Substitutions in a nanobody directed at a Bacillus FtsK gamma domain

The surface covered by the nanobody was a patch of helices and loops on an FtsK gamma domain-containing protein from Bacillus, where aromatic and aliphatic side chains lay among charged ones. All structures, and all judgments of whether binding rose, fell or held, were computed rather than measured. Numbering ran sequentially along each chain and followed no antibody scheme.

Target sequence: MKKSLTYEEVRDWVMSNPFGDRTMSPIAIKYRYMISYMDAAKFLERLEQDGIVSQWDEVVGSPRTILKTSQSSGNV

Starting nanobody: QVQLVETGGGLVQPGGSLKLSCAASGSIFRFYVMGWYRQAPGKQRELVATMLKNEPLTSEDSVKGRFTISRDNAKNTVYLQMNSLKPEDTAVYYCNAAQDRGGEVEYWGQGTQVTVSS

Co-folded model of the target and the binder:
């Protein structure tokens, strides 16, 4: 039985800073998990509410800044 | 407009390898989700693999471990390395570029035929 996609899975991927530049966009989530654009945008809204990504700048498709990461790379 | 040109298709025996190339126009290529799709006769077009920037995003389960998407920024080109080819990989392979800035924008190549036959 296949597992459905959870917020925790998306959150963990986003917090891993997958592109190395602290950006995350709806299209990246859409194609990472093969979900609708609307569902990808909803994940970003939850991530914003949780303080993990920056507030939406009201431009459709614009990337968010990742504010919290799971990595210890912040040492330097 | 973005233009995509696929090359590298051909006839190959089962177990063989091919490397597909997709040359993209435009200096904004790296801001698109680049992807490979395929369509076999009588079947729906299916996603094979995608990437954004230097990060692979997803690939179809049946090709995992056998196909690798990559790119060369200097050549503005995306590749699909196909190993351990099987007859069921026979299809027309299409390059796709997708961006969502003020509405979804997609571009498709003309496709390149891959035939795996003994």
């Amino acid at each position: 039985m296949k597992k459905s996609l959870t917020y925790e899975e998306v959150r963990d991927w986003v917090m891993s800073n997958p592109f190395g530049d602290r950006t995350m966009s709806p299209i990246a989530i859409k194609y990472r998990y093969m979900i609708s654009y609307m569902d990808a945008a909803k994940f970003l809204e939850r991530l914003e509410q949780d303080g993990i990504v920056s507030q939406w700048d009201e431009v459709v498709g614009s990337p968010r800044t990742i504010l919290k990461t799971s990595q210890s790379s912040g040492n330097v | 407009q973005v233009q995509l040109v696929e090359t590298g298709g051909g006839l190959v025996q089962p177990g063989g390898s091919l490397k597909l190339s997709c040359a993209a126009s435009g200096s904004i290529f790296r801001f698109y989700v680049m992807g490979w799709y395929r369509q076999a006769p009588g079947k729906q077009r299916e996603l094979v693999a995608t990437m954004l920037k230097n990060e692979p995003l997803t690939s179809e389960d049946s090709v995992k471990g056998r196909f690798t998407i990559s790119r060369d920024n200097a050549k503005n080109t995306v590749y699909l390395q196909m190993n351990s080819l099987k007859p069921e990989d026979t299809a027309v392979y299409y390059c796709n570029a997708a961006q969502d800035r003020g509405g979804e924008v997609e571009y498709w190549g003309q496709g390149t035929q891959v035939t795996v036959s003994s």

In the starting design, which served as the first lead, CDR2 lay over target W13, F19, A28 and R32 and reached D21 and T23. CDR1 met target I27 and Y31, CDR3 met K30, Y31 and Y37, and framework L47 rested on M34. Every substitution below was made in the nanobody.

In round 1, model output for L52->I in CDR2 indicated impaired binding. Isoleucine touched target F19 and A28 just as leucine had, while nanobody T58 lost target M34 and E104 added packing on target K30. Branching nearer the backbone may have shifted the loop, but the contacts offered no clear explanation. The starting design remained the lead.

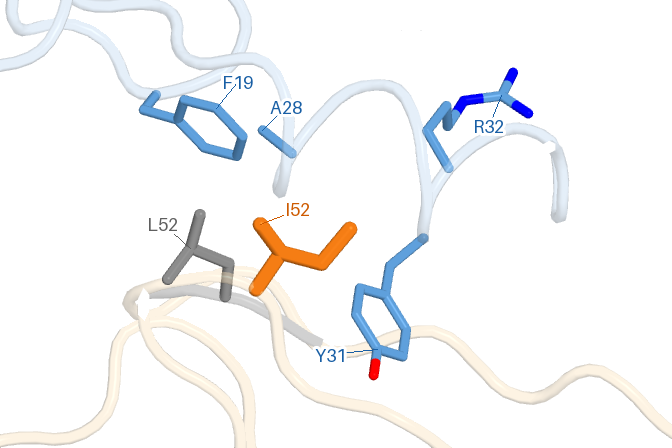
L52->I beside target F19, A28, Y31 and R32, with the old side chain in gray, the new in orange and target residues in blue. Here and below, any dashes link polar atoms that lie close in one sampled model; the text follows the consensus of the predictions, so the two can differ.

Round 2 scored L52->D + R101->F + E106->F, and the verdict was a large predicted loss. The variant could not be placed reliably on the target. Aspartate brought charge to a nonpolar contact with target F19 and A28, and phenylalanine could not keep the hydrogen bond from CDR3 E106 to target Y31. Either may have mattered, whereas R101 had only grazed target V60.

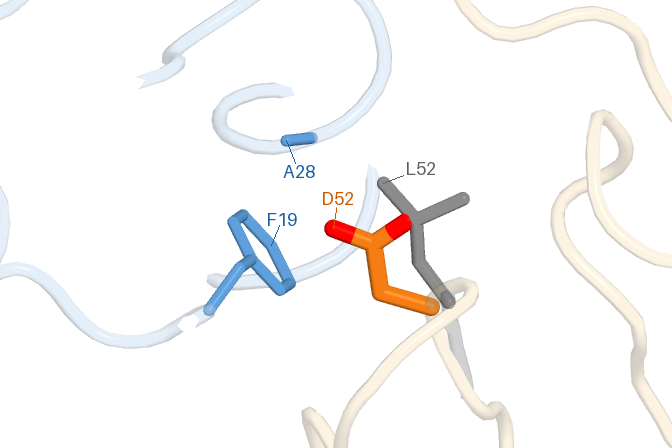
L52->D near target F19 and A28, with the variant overlaid on the earlier pose.

In round 3, L52->Q + L57->D + E106->I seemed to leave predicted affinity much lower. No dependable pose emerged. CDR2 L57 had nestled among target W13, F19, Y31 and R32, so making both leucines polar plausibly removed a hydrophobic anchor, although the bond from E106 was also given up.

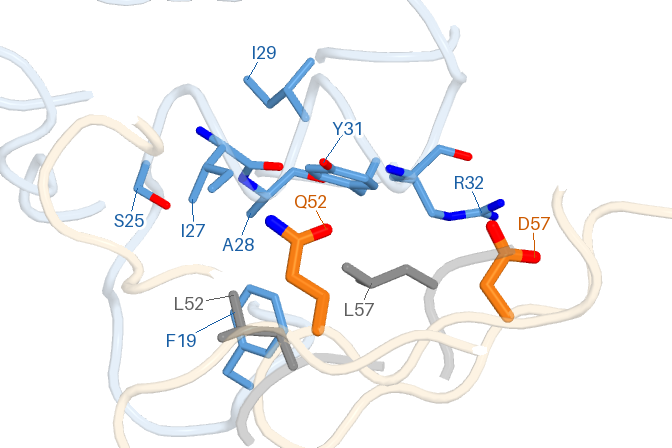
L57->D and L52->Q near target F19, A28, Y31 and R32, with the variant overlaid on the earlier pose.

In round 4, model output for K53->R + E55->Y + Q99->L indicated improved binding, and this variant became the current lead. In CDR2, arginine kept lysine's packing on target F19, salt bridge to D21 and hydrogen bond to T23. Where glutamate had touched only target F19, tyrosine packed against W13, P18 and F19 and hydrogen-bonded to W13. Position 99 in CDR3 still only brushed target I27. Elsewhere, nanobody R30 paired with target D21, T50 met target Y31 and D100 met target G61. A ring suited this aromatic and proline surface, though no substitution could be credited individually.

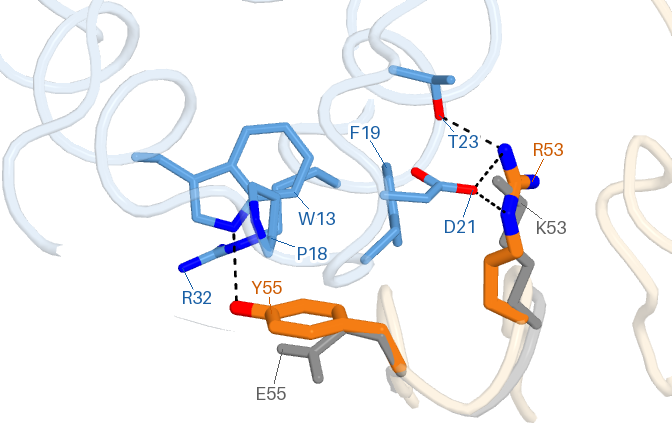
K53->R and E55->Y with target W13, P18, F19, D21 and T23.

Round 5 scored Y55->K, with a large predicted loss as the verdict. Lysine retained target F19 but gave up W13 and P18, and nanobody D100 slipped off target G61. This lone change suggested that a flexible, charged chain could not stand in for the broad ring and its hydrogen bond. Tyrosine was kept.

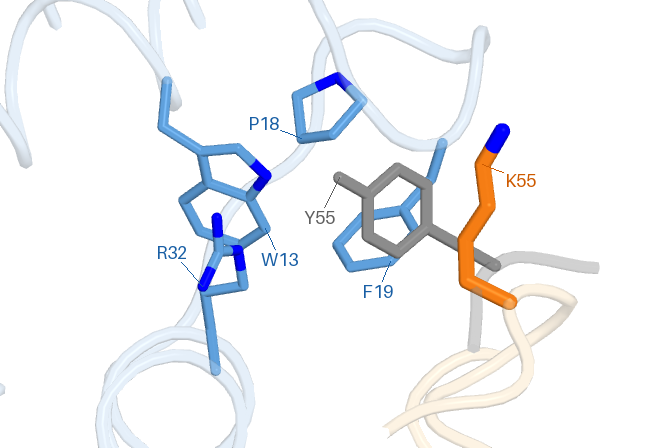
Y55->K with target W13, P18, F19 and R32.

In round 6, E104->I in CDR3 appeared to leave predicted affinity about where it was. Glutamate had packed on target I27, K30 and Y31, with a salt bridge to K30 and a hydrogen bond to Y31. Isoleucine instead lay against target I27 and Y37, perhaps trading polar bonds for nonpolar burial of similar worth. The current lead was retained.

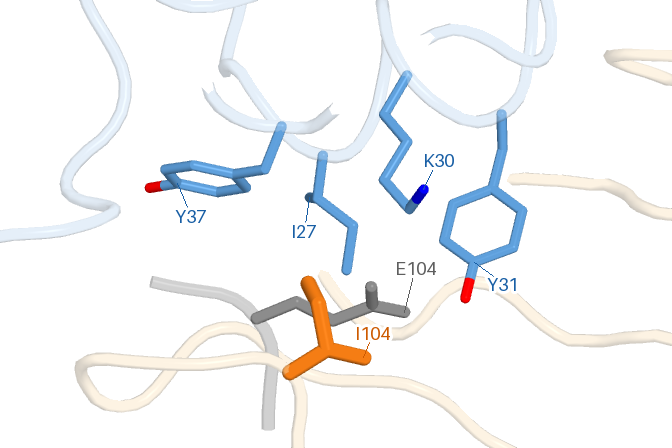
E104->I with target I27, K30, Y31 and Y37.

In round 7, model output for L57->T + L99->I + D100->N indicated greatly impaired binding. The smaller threonine surrendered leucine's packing and scarcely reached target R32. In CDR3, asparagine exchanged aspartate's hydrogen bond to target Y37 for one to the G61 backbone, while position 99 stayed peripheral. New contacts from nanobody Y32 to target S25, I27 and A28 evidently did not compensate.

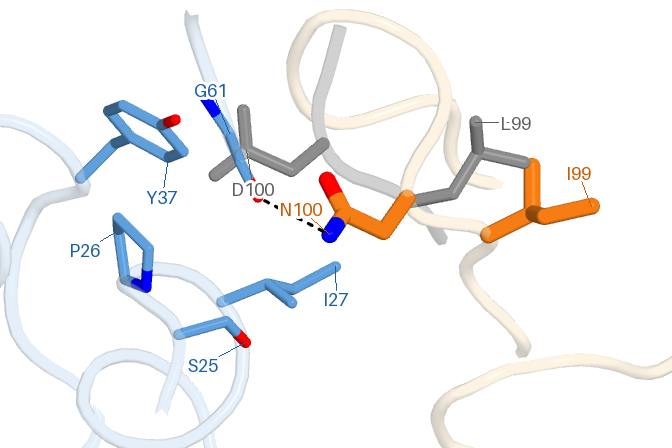
D100->N and L99->I with target S25, I27, Y37 and G61.

Round 8 scored L52->Y + G102->A + G103->L and returned a large predicted loss. Tyrosine kept target F19 and A28, added I27 and hydrogen-bonded to S25, but nanobody Y55 lost its packing on target W13. The bulkier ring may have displaced that neighbor. Alternatively, replacing both glycines, which lay at the rim near target Y37, may have strained CDR3.

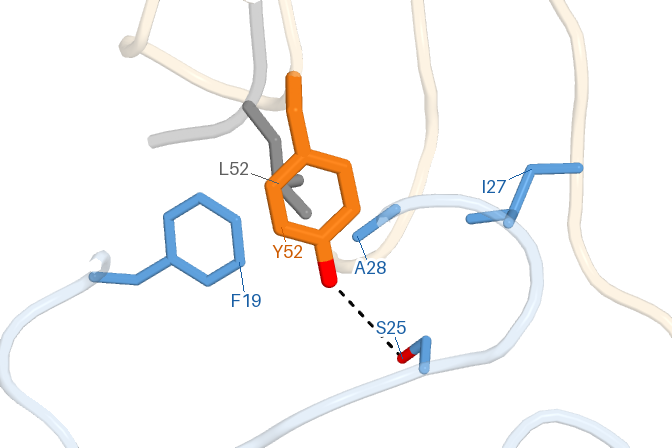
L52->Y with target F19, S25, I27 and A28.

In round 9, V33->P + L57->I + E104->D seemed to leave predicted affinity far lower. The binding geometry was unresolved. Proline may have distorted CDR1 where valine had met target I27 and Y31, isoleucine altered the shape at 57, and the shorter aspartate may have fallen short of target K30.

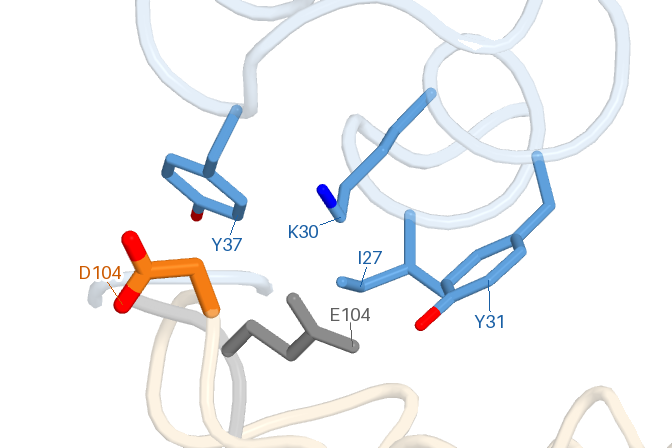
E104->D with target I27, K30, Y31 and Y37.

In round 10, model output for L52->E + R53->N + L57->S pointed to severely impaired binding. No trustworthy placement was found. Both CDR2 leucines became polar, and the charge pairing with target D21 was removed, probably leaving little to hold the loop around target F19.

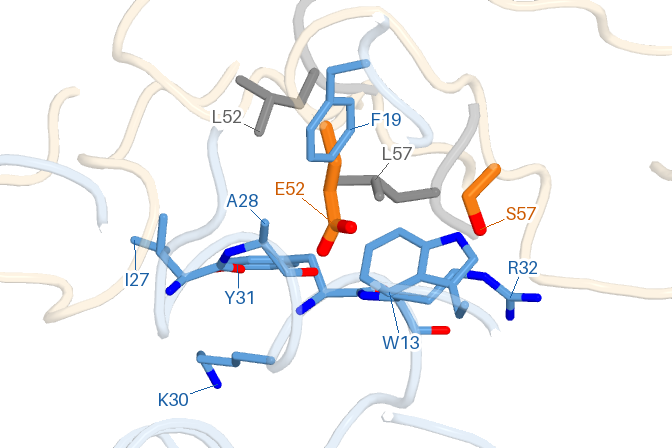
L57->S and L52->E near target W13, F19, A28 and Y31, with the variant overlaid on the earlier pose.

Round 11 scored R30->Y + L57->P + R101->T, and the prediction was a large loss. In CDR1, tyrosine swapped the salt bridge to target D21 for a hydrogen bond to the F19 backbone, while T101 settled on target V60. Proline made no lasting contact, and nanobody T58 lost target M34, consistent with a disturbed CDR2.

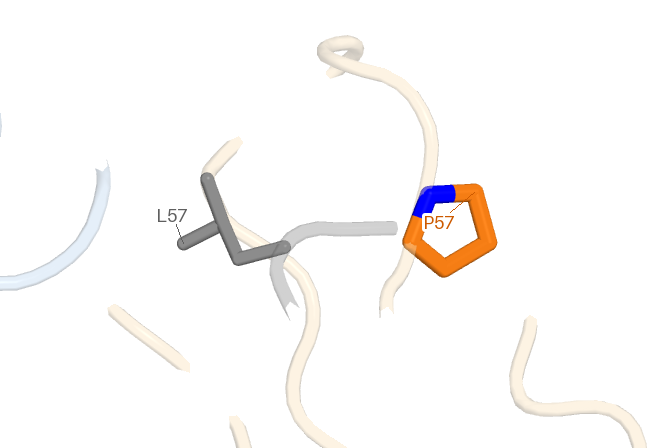
L57->P, with the old binder overlaid on the new pose and no target residue near enough to draw.

In round 12, L57->Y + G102->L + G103->T appeared to leave predicted affinity much lower. The complex could not be modelled with confidence. Tyrosine may have been too large for leucine's place among target W13, F19, Y31 and R32, but the loss of both flexible glycines was again a competing explanation.

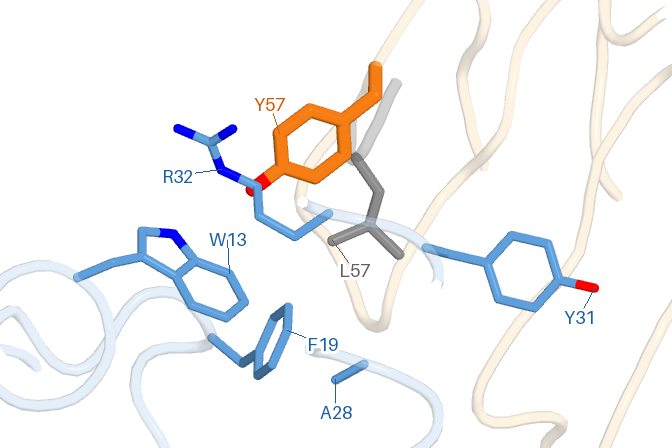
L57->Y near target W13, F19, Y31 and R32, with the variant overlaid on the earlier pose.

In round 13, model output for L57->I + D100->K + E104->S indicated greatly impaired binding. The pose was again uncertain. Besides reshaping position 57, the changes removed the acids bonded to target Y37 and K30 and added positive charge to a loop facing that lysine. Round 6 suggested that losing the salt bridge was not sufficient to explain the result.

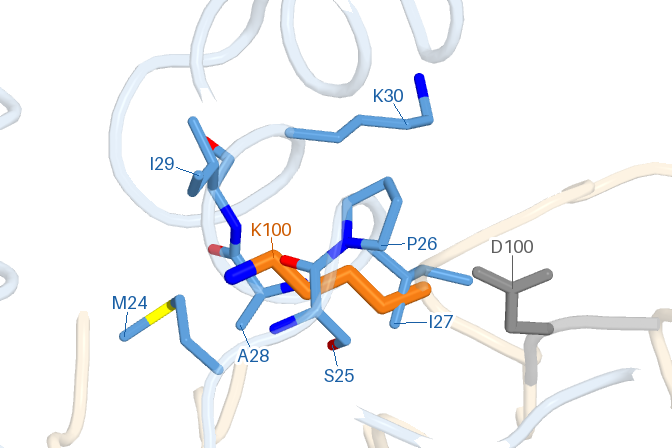
D100->K near target S25, I27 and K30, with the variant overlaid on the earlier pose.

Round 14 scored L52->I + T58->I + E104->I. The verdict was a predicted gain, and the variant became the current lead. I52 extended leucine's contacts with target F19 and A28 to Y31 and R32, and I104 packed against target I27, K30, Y31 and Y37. In CDR2, I58 lost threonine's hold on target M34, while nanobody L57 left target W13 and R30 left target D21. Singly, L52->I had been unfavorable in the starting design and E104->I neutral, so the gain may have depended on the combination or on the isoleucine at 58, which was never tested alone.

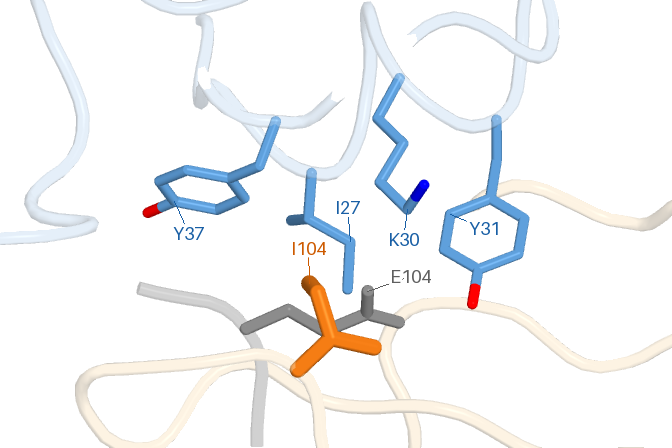
E104->I with target I27, K30, Y31 and Y37.

In round 15, I52->L + Y55->I + I104->F seemed to leave predicted affinity far lower. L52 gained target W13 but lost A28 and Y31, and F104 also lost target Y31. I55 kept target P18 and F19 but neither packed on nor bonded to W13. As in round 5, a weaker prediction accompanied the loss of that tyrosine, although here the blame could not be apportioned.

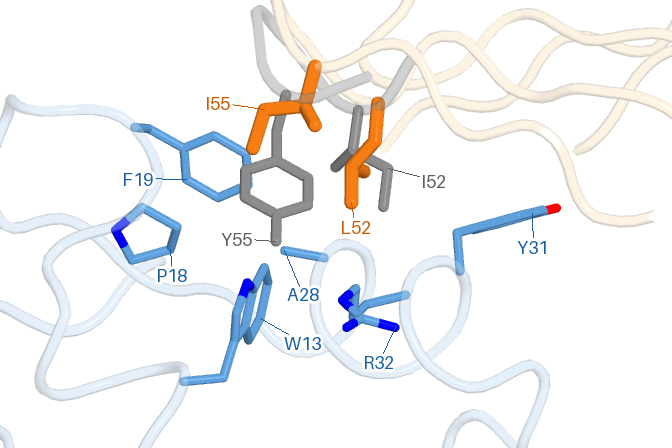
I52->L and Y55->I with target W13, P18, F19, A28 and Y31.

In round 16, model output for R30->S in CDR1 indicated improved binding, and the substitution was kept. Neither the arginine in the current lead nor the serine touched the target persistently, so the contacts did not account for the gain.

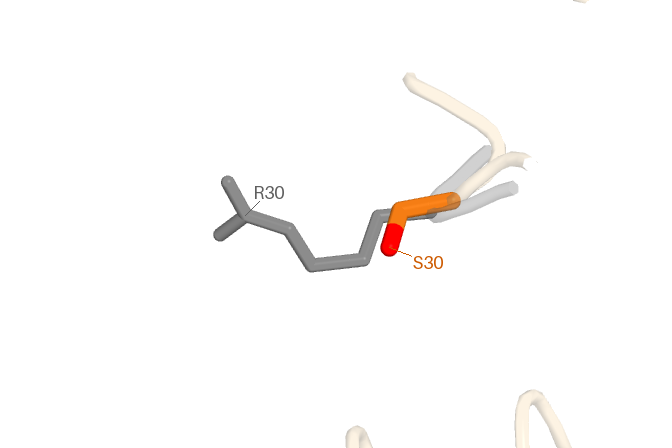
R30->S, with no target residue near enough to draw.

The best design carried R30->S + L52->I + K53->R + E55->Y + T58->I + Q99->L + E104->I. It had a confidently modelled interface and was predicted to bind far better than the starting design.

Final nanobody: QVQLVETGGGLVQPGGSLKLSCAASGSIFSFYVMGWYRQAPGKQRELVATMIRNYPLISEDSVKGRFTISRDNAKNTVYLQMNSLKPEDTAVYYCNAALDRGGIVEYWGQGTQVTVSS

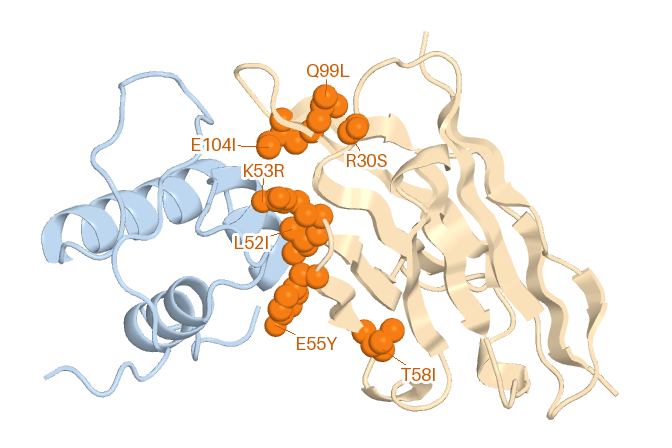
The whole final complex, with the target in pale blue, the nanobody in pale orange and side chains differing from the start as orange spheres.

Overall, the predictions favored a CDR2 wrapped around target F19, with tyrosine at 55 to engage target W13 and P18, a basic residue at 53 for target D21 and T23, and medium aliphatic side chains at 52 and 57. Nanobody Y32, V33, A98 and I104 covered the stretch from target S25 to Y31, and L47 covered target M34. Position 104 accepted either glutamate or isoleucine, while the acids at 100 and 106 supplied hydrogen bonds to target Y37 and Y31. The clearest change to avoid was replacing Y55 with lysine. Polar or aromatic residues at 52, every replacement tried for L57 and the loss of G102 and G103 were also disfavored, though each was seen only alongside other substitutions.